The binder covered a surface of the bacterial tRNA threonylcarbamoyladenosine biosynthesis protein TsaE that was built largely from loops. A glycine-rich loop lay at its middle, with strands bearing hydrophobic side chains and an arginine on one side, and loops bearing aromatic residues and another arginine on the other. Every statement about binding here came from a prediction, and the structures too were computed rather than measured.

Target sequence: MATPHFITRTGRQTTELGQKIGKLLRADILPDFPGKGFHMALNGDLGAGKTTFVQGLARGLNVPESYYITSPTFNIINEYPCDGRALCHIDLYRLGAADELEFTGFQDLLDQGNILIVEWPQMLMDDDFFFDLVLDFHLTENFSRKISFSGSGQPASNLLQNLFS

Starting minibinder, 78 residues: SRIERIKSQIRALQVIDKALPPILKDLYAAFRKSKSGVTKRDIKEAIFIVIDAMKVVDELQEQLLDELEDAIEEAKRQ

Two binder helices met this surface. Helix 1 ran from Lys7, on target Phe143, to Tyr28, beside target Tyr93 and Leu95. Helix 2 came back from target Arg94, across Leu46 and Gly47 of the glycine-rich loop, to target Arg145. Each mutant was made from and compared with the parent sequence, meaning the best design up to that point.

With E69T, in helix 2, predicted binding was reduced. Binder Glu69 had packed against target Thr10, hydrogen-bonded to the backbone of Gly11 and formed a salt bridge with Arg145. The mutant could not be placed confidently on the target, but a short, neutral threonine would be unable to supply that salt bridge. Glu69 was retained.

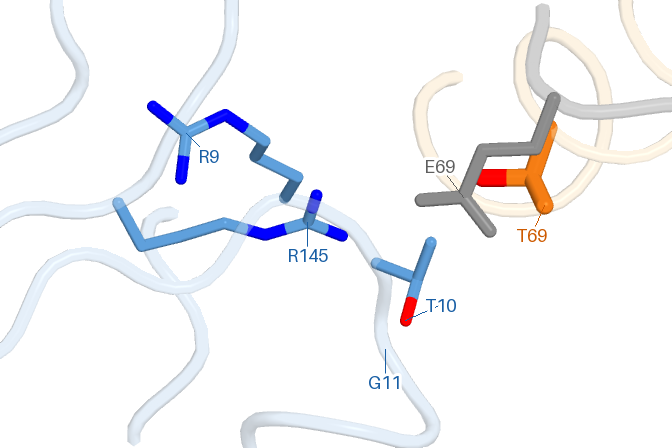
E69T, with the old side chain in gray, the new one in orange, and target Arg9, Thr10, Gly11 and Arg145 in blue. These views use one predicted model apiece and draw its polar contacts as dashes; the text goes by what most predictions agree on, which may be fewer bonds.

F48I, earlier in helix 2, left predicted binding essentially unchanged. Binder Phe48 had only grazed target Arg94, and isoleucine made similarly marginal contact with Arg94 and Phe74. Elsewhere, binder Gln61 stopped packing against target Leu139. Exchanging one hydrophobic group for another seemed to offer the arginine nothing new, and the change was not kept.

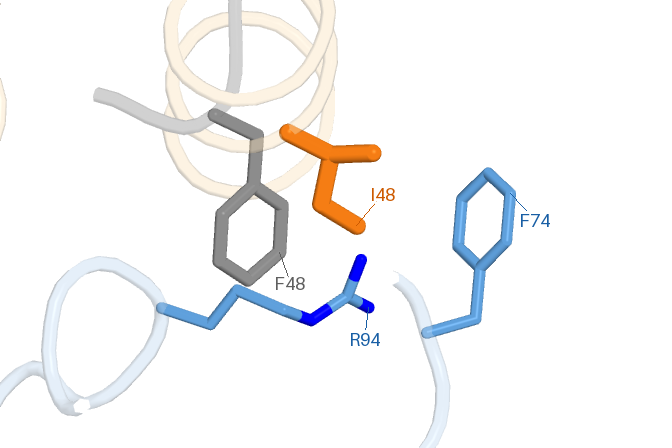
F48I beside target Phe74 and Arg94.

The helix 2 change E62D was disfavored by the calculation. Binder Glu62 had rested against target Gly47 and hydrogen-bonded to Thr52. Aspartate carries the same charge on a side chain one methylene shorter, so reach probably mattered, although there was no reliable model of the mutant complex to inspect. The parent sequence stood.

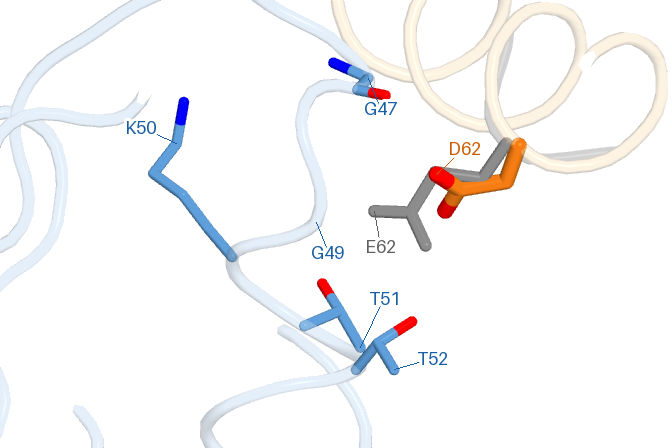
E62D with target Gly47, Gly49, Lys50, Thr51 and Thr52.

K7R and E69D were made together, and predicted binding stayed about the same. In helix 1, Arg7 lay against target Phe143 as the lysine had. Binder Asp69 preserved the glutamate's contacts with target Thr10, Gly11 and Arg145, salt bridge included. A shorter acid thus appeared tolerable here, at least alongside K7R. Neither change was carried forward.

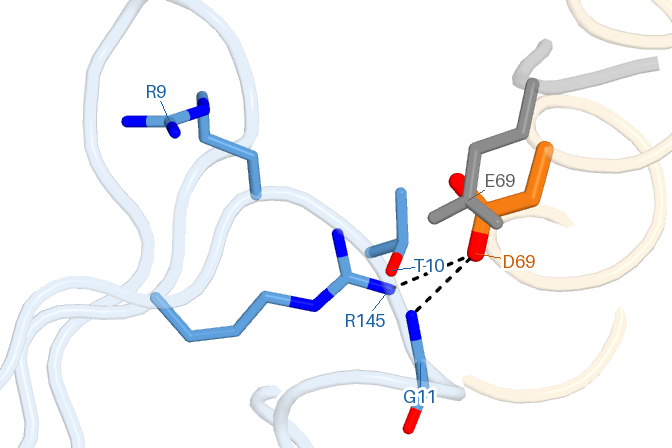
E69D among target Arg9, Thr10, Gly11 and Arg145.

D58W was predicted to destabilize the complex. Binder Asp58, in helix 2, had accepted a hydrogen bond from the backbone of target Gly47. Tryptophan cannot take over that role and may have been too bulky so near the loop, but its contacts remained uncertain because no dependable binding arrangement emerged. The aspartate stayed.

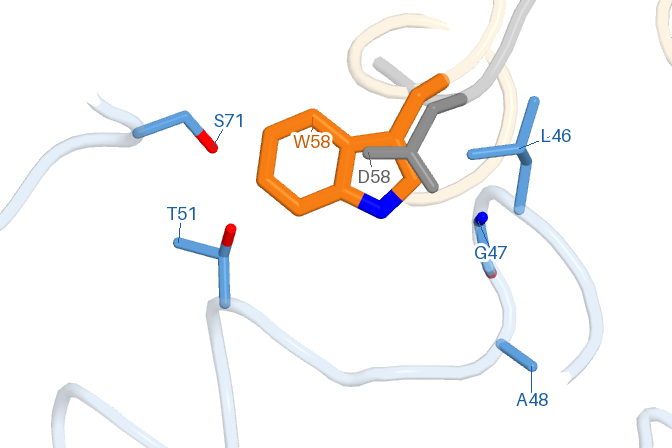
D58W near target Leu46, Gly47, Ala48, Thr51 and Ser71.

With Q61I, one turn further along helix 2, predicted binding was improved. Binder Gln61 had packed against target Gly47 and Leu139, whereas isoleucine lay against Leu46 and Gly47. Binder Leu65 also lost its packing with target Arg145. A nonpolar, branched side chain plausibly suited the target's Leu46 better than an amide did. This mutant became the parent sequence.

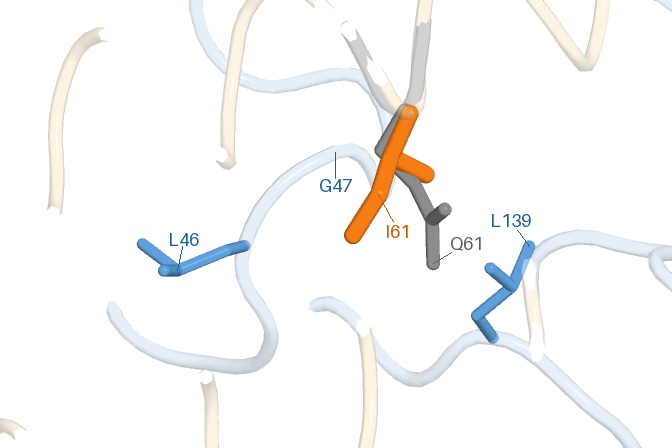
Q61I with target Leu46, Gly47 and Leu139.

E62R gave weaker predicted binding and was set aside. Binder Arg62 only brushed target Thr52, without the glutamate's hydrogen bond to that residue or its packing on Gly47. Taken with E62D, this suggested that the site preferred a hydrogen-bond acceptor at a particular distance, which neither a shorter acid nor a long cation provided.

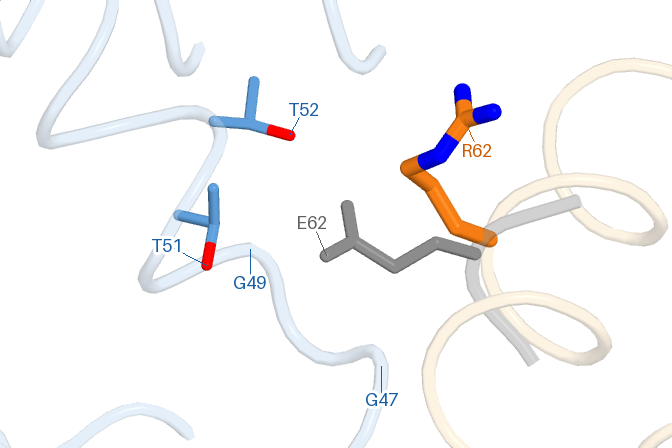
E62R beside target Gly47, Gly49, Thr51 and Thr52.

The pair K7M and I61L reduced predicted binding. Binder Met7 still packed against target Phe143, and binder Leu61 against target Leu46 and Gly47, so the contacts did not explain the result. The lost charge at position 7 and the altered branching at position 61 could not be separated. Lys7 and Ile61 remained.

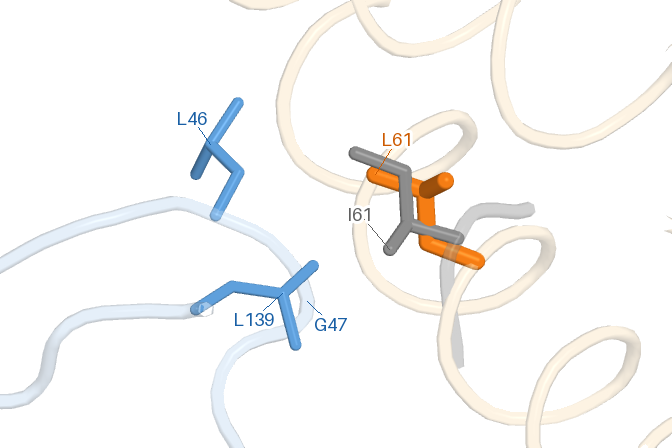
I61L with target Leu46, Gly47 and Leu139.

For E69A, predicted binding was far weaker, and the calculation did not settle on a trustworthy complex. A methyl side chain could reproduce neither binder Glu69's hydrogen bond to the target Gly11 backbone nor its salt bridge with Arg145. Removal of the carboxylate was the likely cause, and the change was dropped.

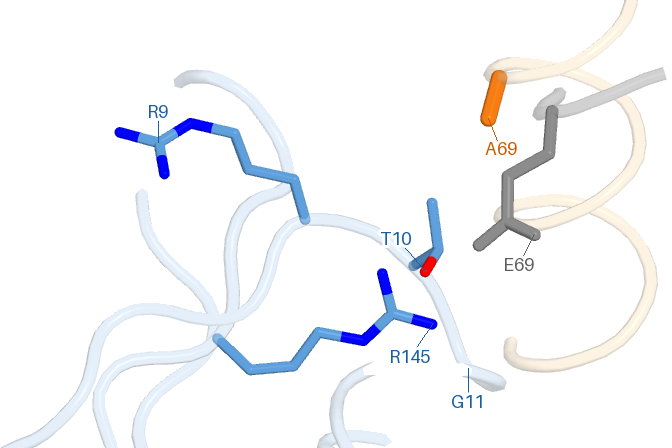
E69A near target Arg9, Thr10, Gly11 and Arg145.

E69R was strongly disfavored by the calculation, again with no secure placement of the binder. Reversing the charge would have put a cation near target Arg145, in place of its salt-bridge partner. Among the replacements for binder Glu69, only aspartate had been tolerated, which pointed to a need for negative charge. The parent sequence kept its glutamate.

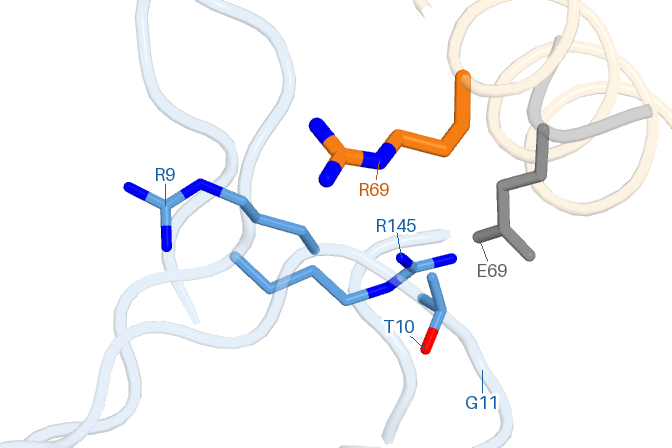
E69R with target Arg9, Thr10, Gly11 and Arg145.

Combining Y28R in helix 1 with V57P in helix 2 made no clear difference to predicted binding. Binder Tyr28's hydrogen bond to the target Tyr93 backbone gave way to glancing arginine contacts with Tyr93, Leu95 and Met123. Binder Pro57 scarcely reached target Leu46, where valine had packed. Meanwhile, binder Glu62 gained a hydrogen bond to the target Gly49 backbone, and binder Lys55 lost one to the target Pro72 backbone. These contacts did not readily account for a neutral result, especially as proline usually strains a helix. Neither change was kept.

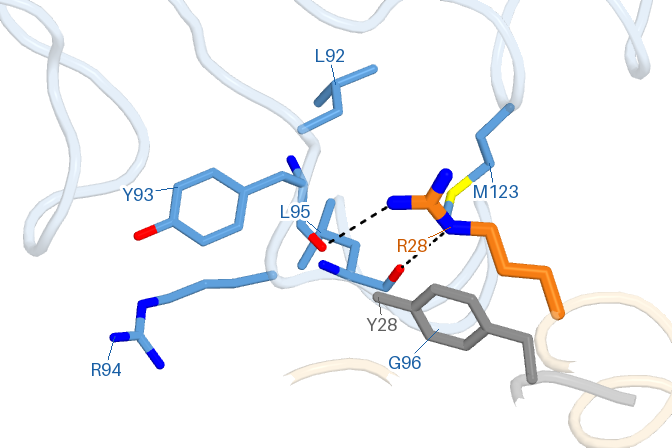
Y28R beside target Tyr93, Arg94, Leu95, Gly96 and Met123.

L65F, in helix 2, was predicted to destabilize the complex greatly. Binder Leu65 had sat against Leu139 and Phe143 on the target's strands. The mutant's position on the target was unresolved, but since phenylalanine is also hydrophobic, its larger, rigid ring was the more likely difficulty. Leucine was retained.

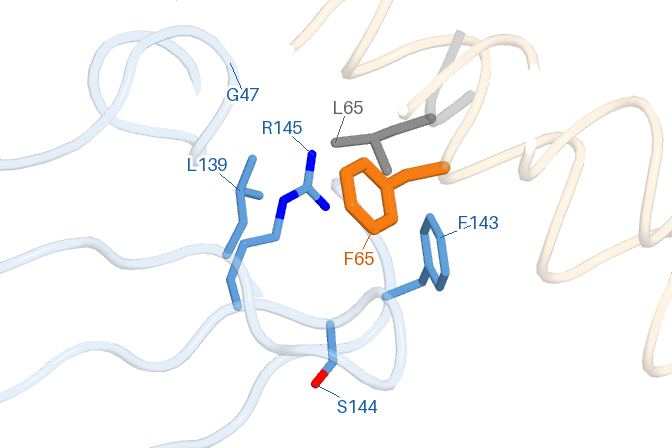
L65F with target Gly47, Leu139, Phe143, Ser144 and Arg145.

F48N made predicted binding stronger. Where binder Phe48 had hardly met target Arg94, asparagine formed a hydrogen bond with it. An amide oxygen can accept a hydrogen bond from a guanidinium group, which neither phenylalanine nor the earlier isoleucine could match, and this probably explained the difference. Asn48 joined Ile61 in the parent sequence.

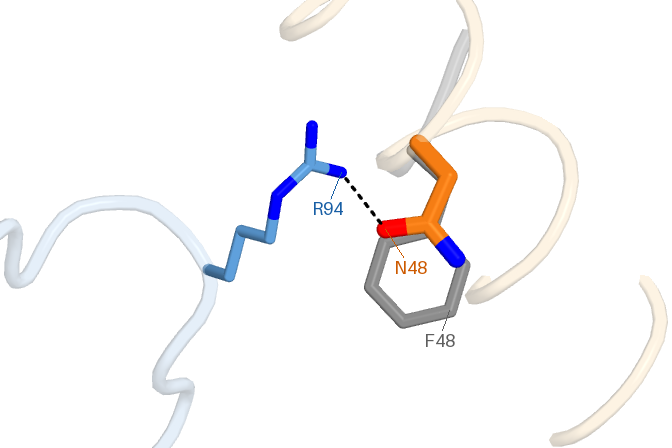
F48N beside target Arg94.

The helix 2 change I51V was favored by the calculation. Binder Val51 packed against target Tyr93 and Arg94 just as isoleucine had, and the differences appeared in helix 1. Binder Leu24 gained packing on target Tyr93, while binder Tyr28 gained packing and a hydrogen bond with target Trp120 and lost its bond to the Leu95 backbone. Trimming the side chain may have let the neighboring helix settle against these aromatic residues. Val51 was carried forward.

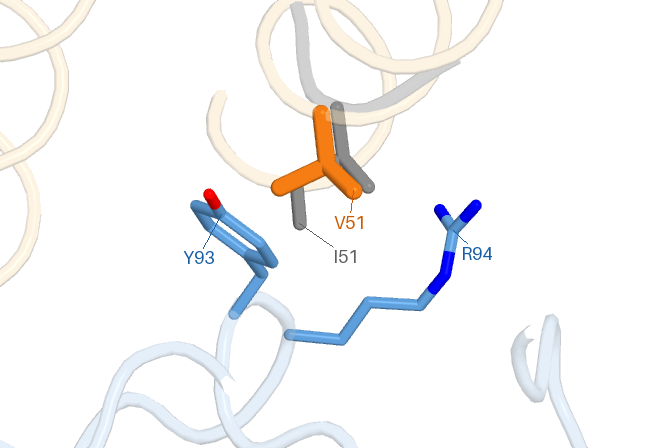
I51V with target Tyr93 and Arg94.

With D17A and Y28Q, both in helix 1, predicted binding was improved. Binder Asp17 had hydrogen-bonded to the target Leu46 backbone but lay close to the like-charged Asp45. Alanine gave up that bond and removed the charge while still packing on Leu46. Binder Gln28 kept the tyrosine's hydrogen bonds to the target Tyr93 backbone and Trp120, still packed on Trp120, and restored the bond to the Leu95 backbone. It no longer packed on target Leu95 or Gly96, and binder Val57 lost its packing on target Leu46. Relief of repulsion, better backbone pairing or both could have contributed, since neither change was tested alone. Both entered the parent sequence.

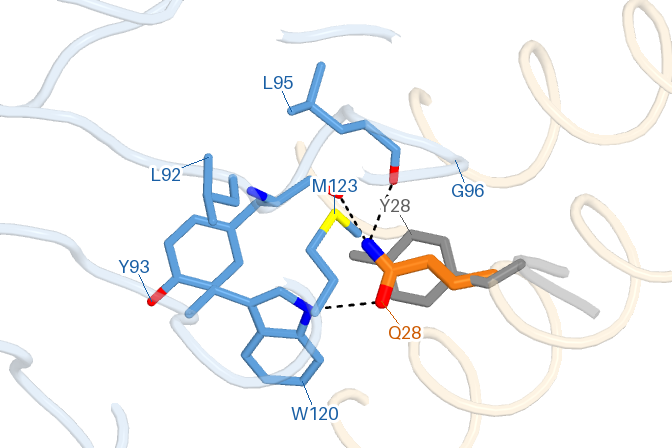
Y28Q among target Tyr93, Leu95, Gly96 and Trp120.

Q28H left predicted binding about where it had been. Binder His28 made the same hydrogen bonds as glutamine, to the target Tyr93 and Leu95 backbones and to Trp120, and packed on Gly96 as well as Trp120. Binder Lys44 gained a hydrogen bond to the target Arg94 backbone, while binder Arg32 lost its bond to the target Gly96 backbone and its packing on Ala97. The gains and losses may have balanced, and Gln28 stayed.

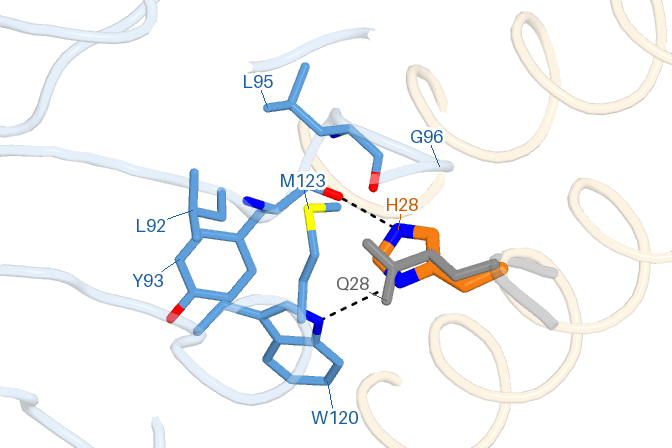
Q28H among target Tyr93, Leu95, Gly96 and Trp120.

The best design in the series carried D17A, Y28Q, F48N, I51V and Q61I. Its predicted binding was far stronger than that of the starting design, and its interface was modelled with confidence.

Final sequence: SRIERIKSQIRALQVIAKALPPILKDLQAAFRKSKSGVTKRDIKEAINIVVDAMKVVDELIEQLLDELEDAIEEAKRQ

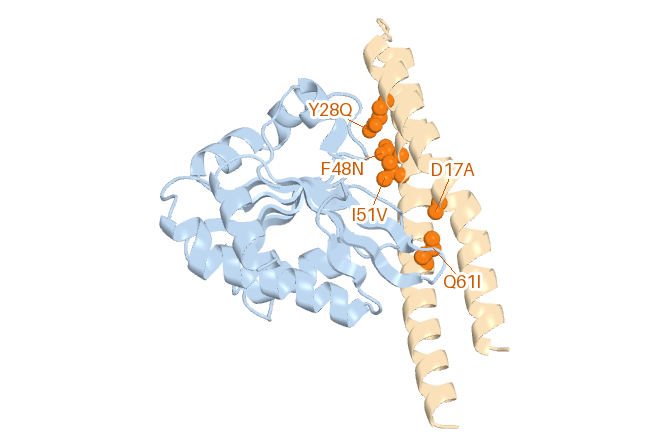
The whole final complex, with the target in pale blue, the binder in pale orange and the side chains that differ from the start as orange spheres.

Overall, the predictions favored a row of acidic residues on binder helix 2: Asp58 at the target Gly47 backbone, a full-length Glu62 reaching target Thr52, and a carboxylate at position 69 for target Gly11 and Arg145. Beside them, aliphatic side chains were preferred, with binder Ile61 on the glycine-rich loop and Leu65 on target Leu139 and Phe143. Binder Lys7, Ile10, Arg11 and Leu68 completed the modelled packing around that phenylalanine.

Around target Tyr93, Arg94 and Trp120, the calculation favored a hydrogen-bonding asparagine at binder position 48 and a compact valine at 51. Glutamine or histidine served about equally at 28, in designs with a neutral alanine at 17. Salt bridges from binder Lys44, Asp52 and Lys55 to target Glu100, Arg94 and Asp91, respectively, were present in the final model, though those positions were never varied. The predictions argued against neutral or positive residues at binder position 69, a shortened or reversed charge at 62, aromatic bulk at 58 or 65, and the pairing of K7M with I61L.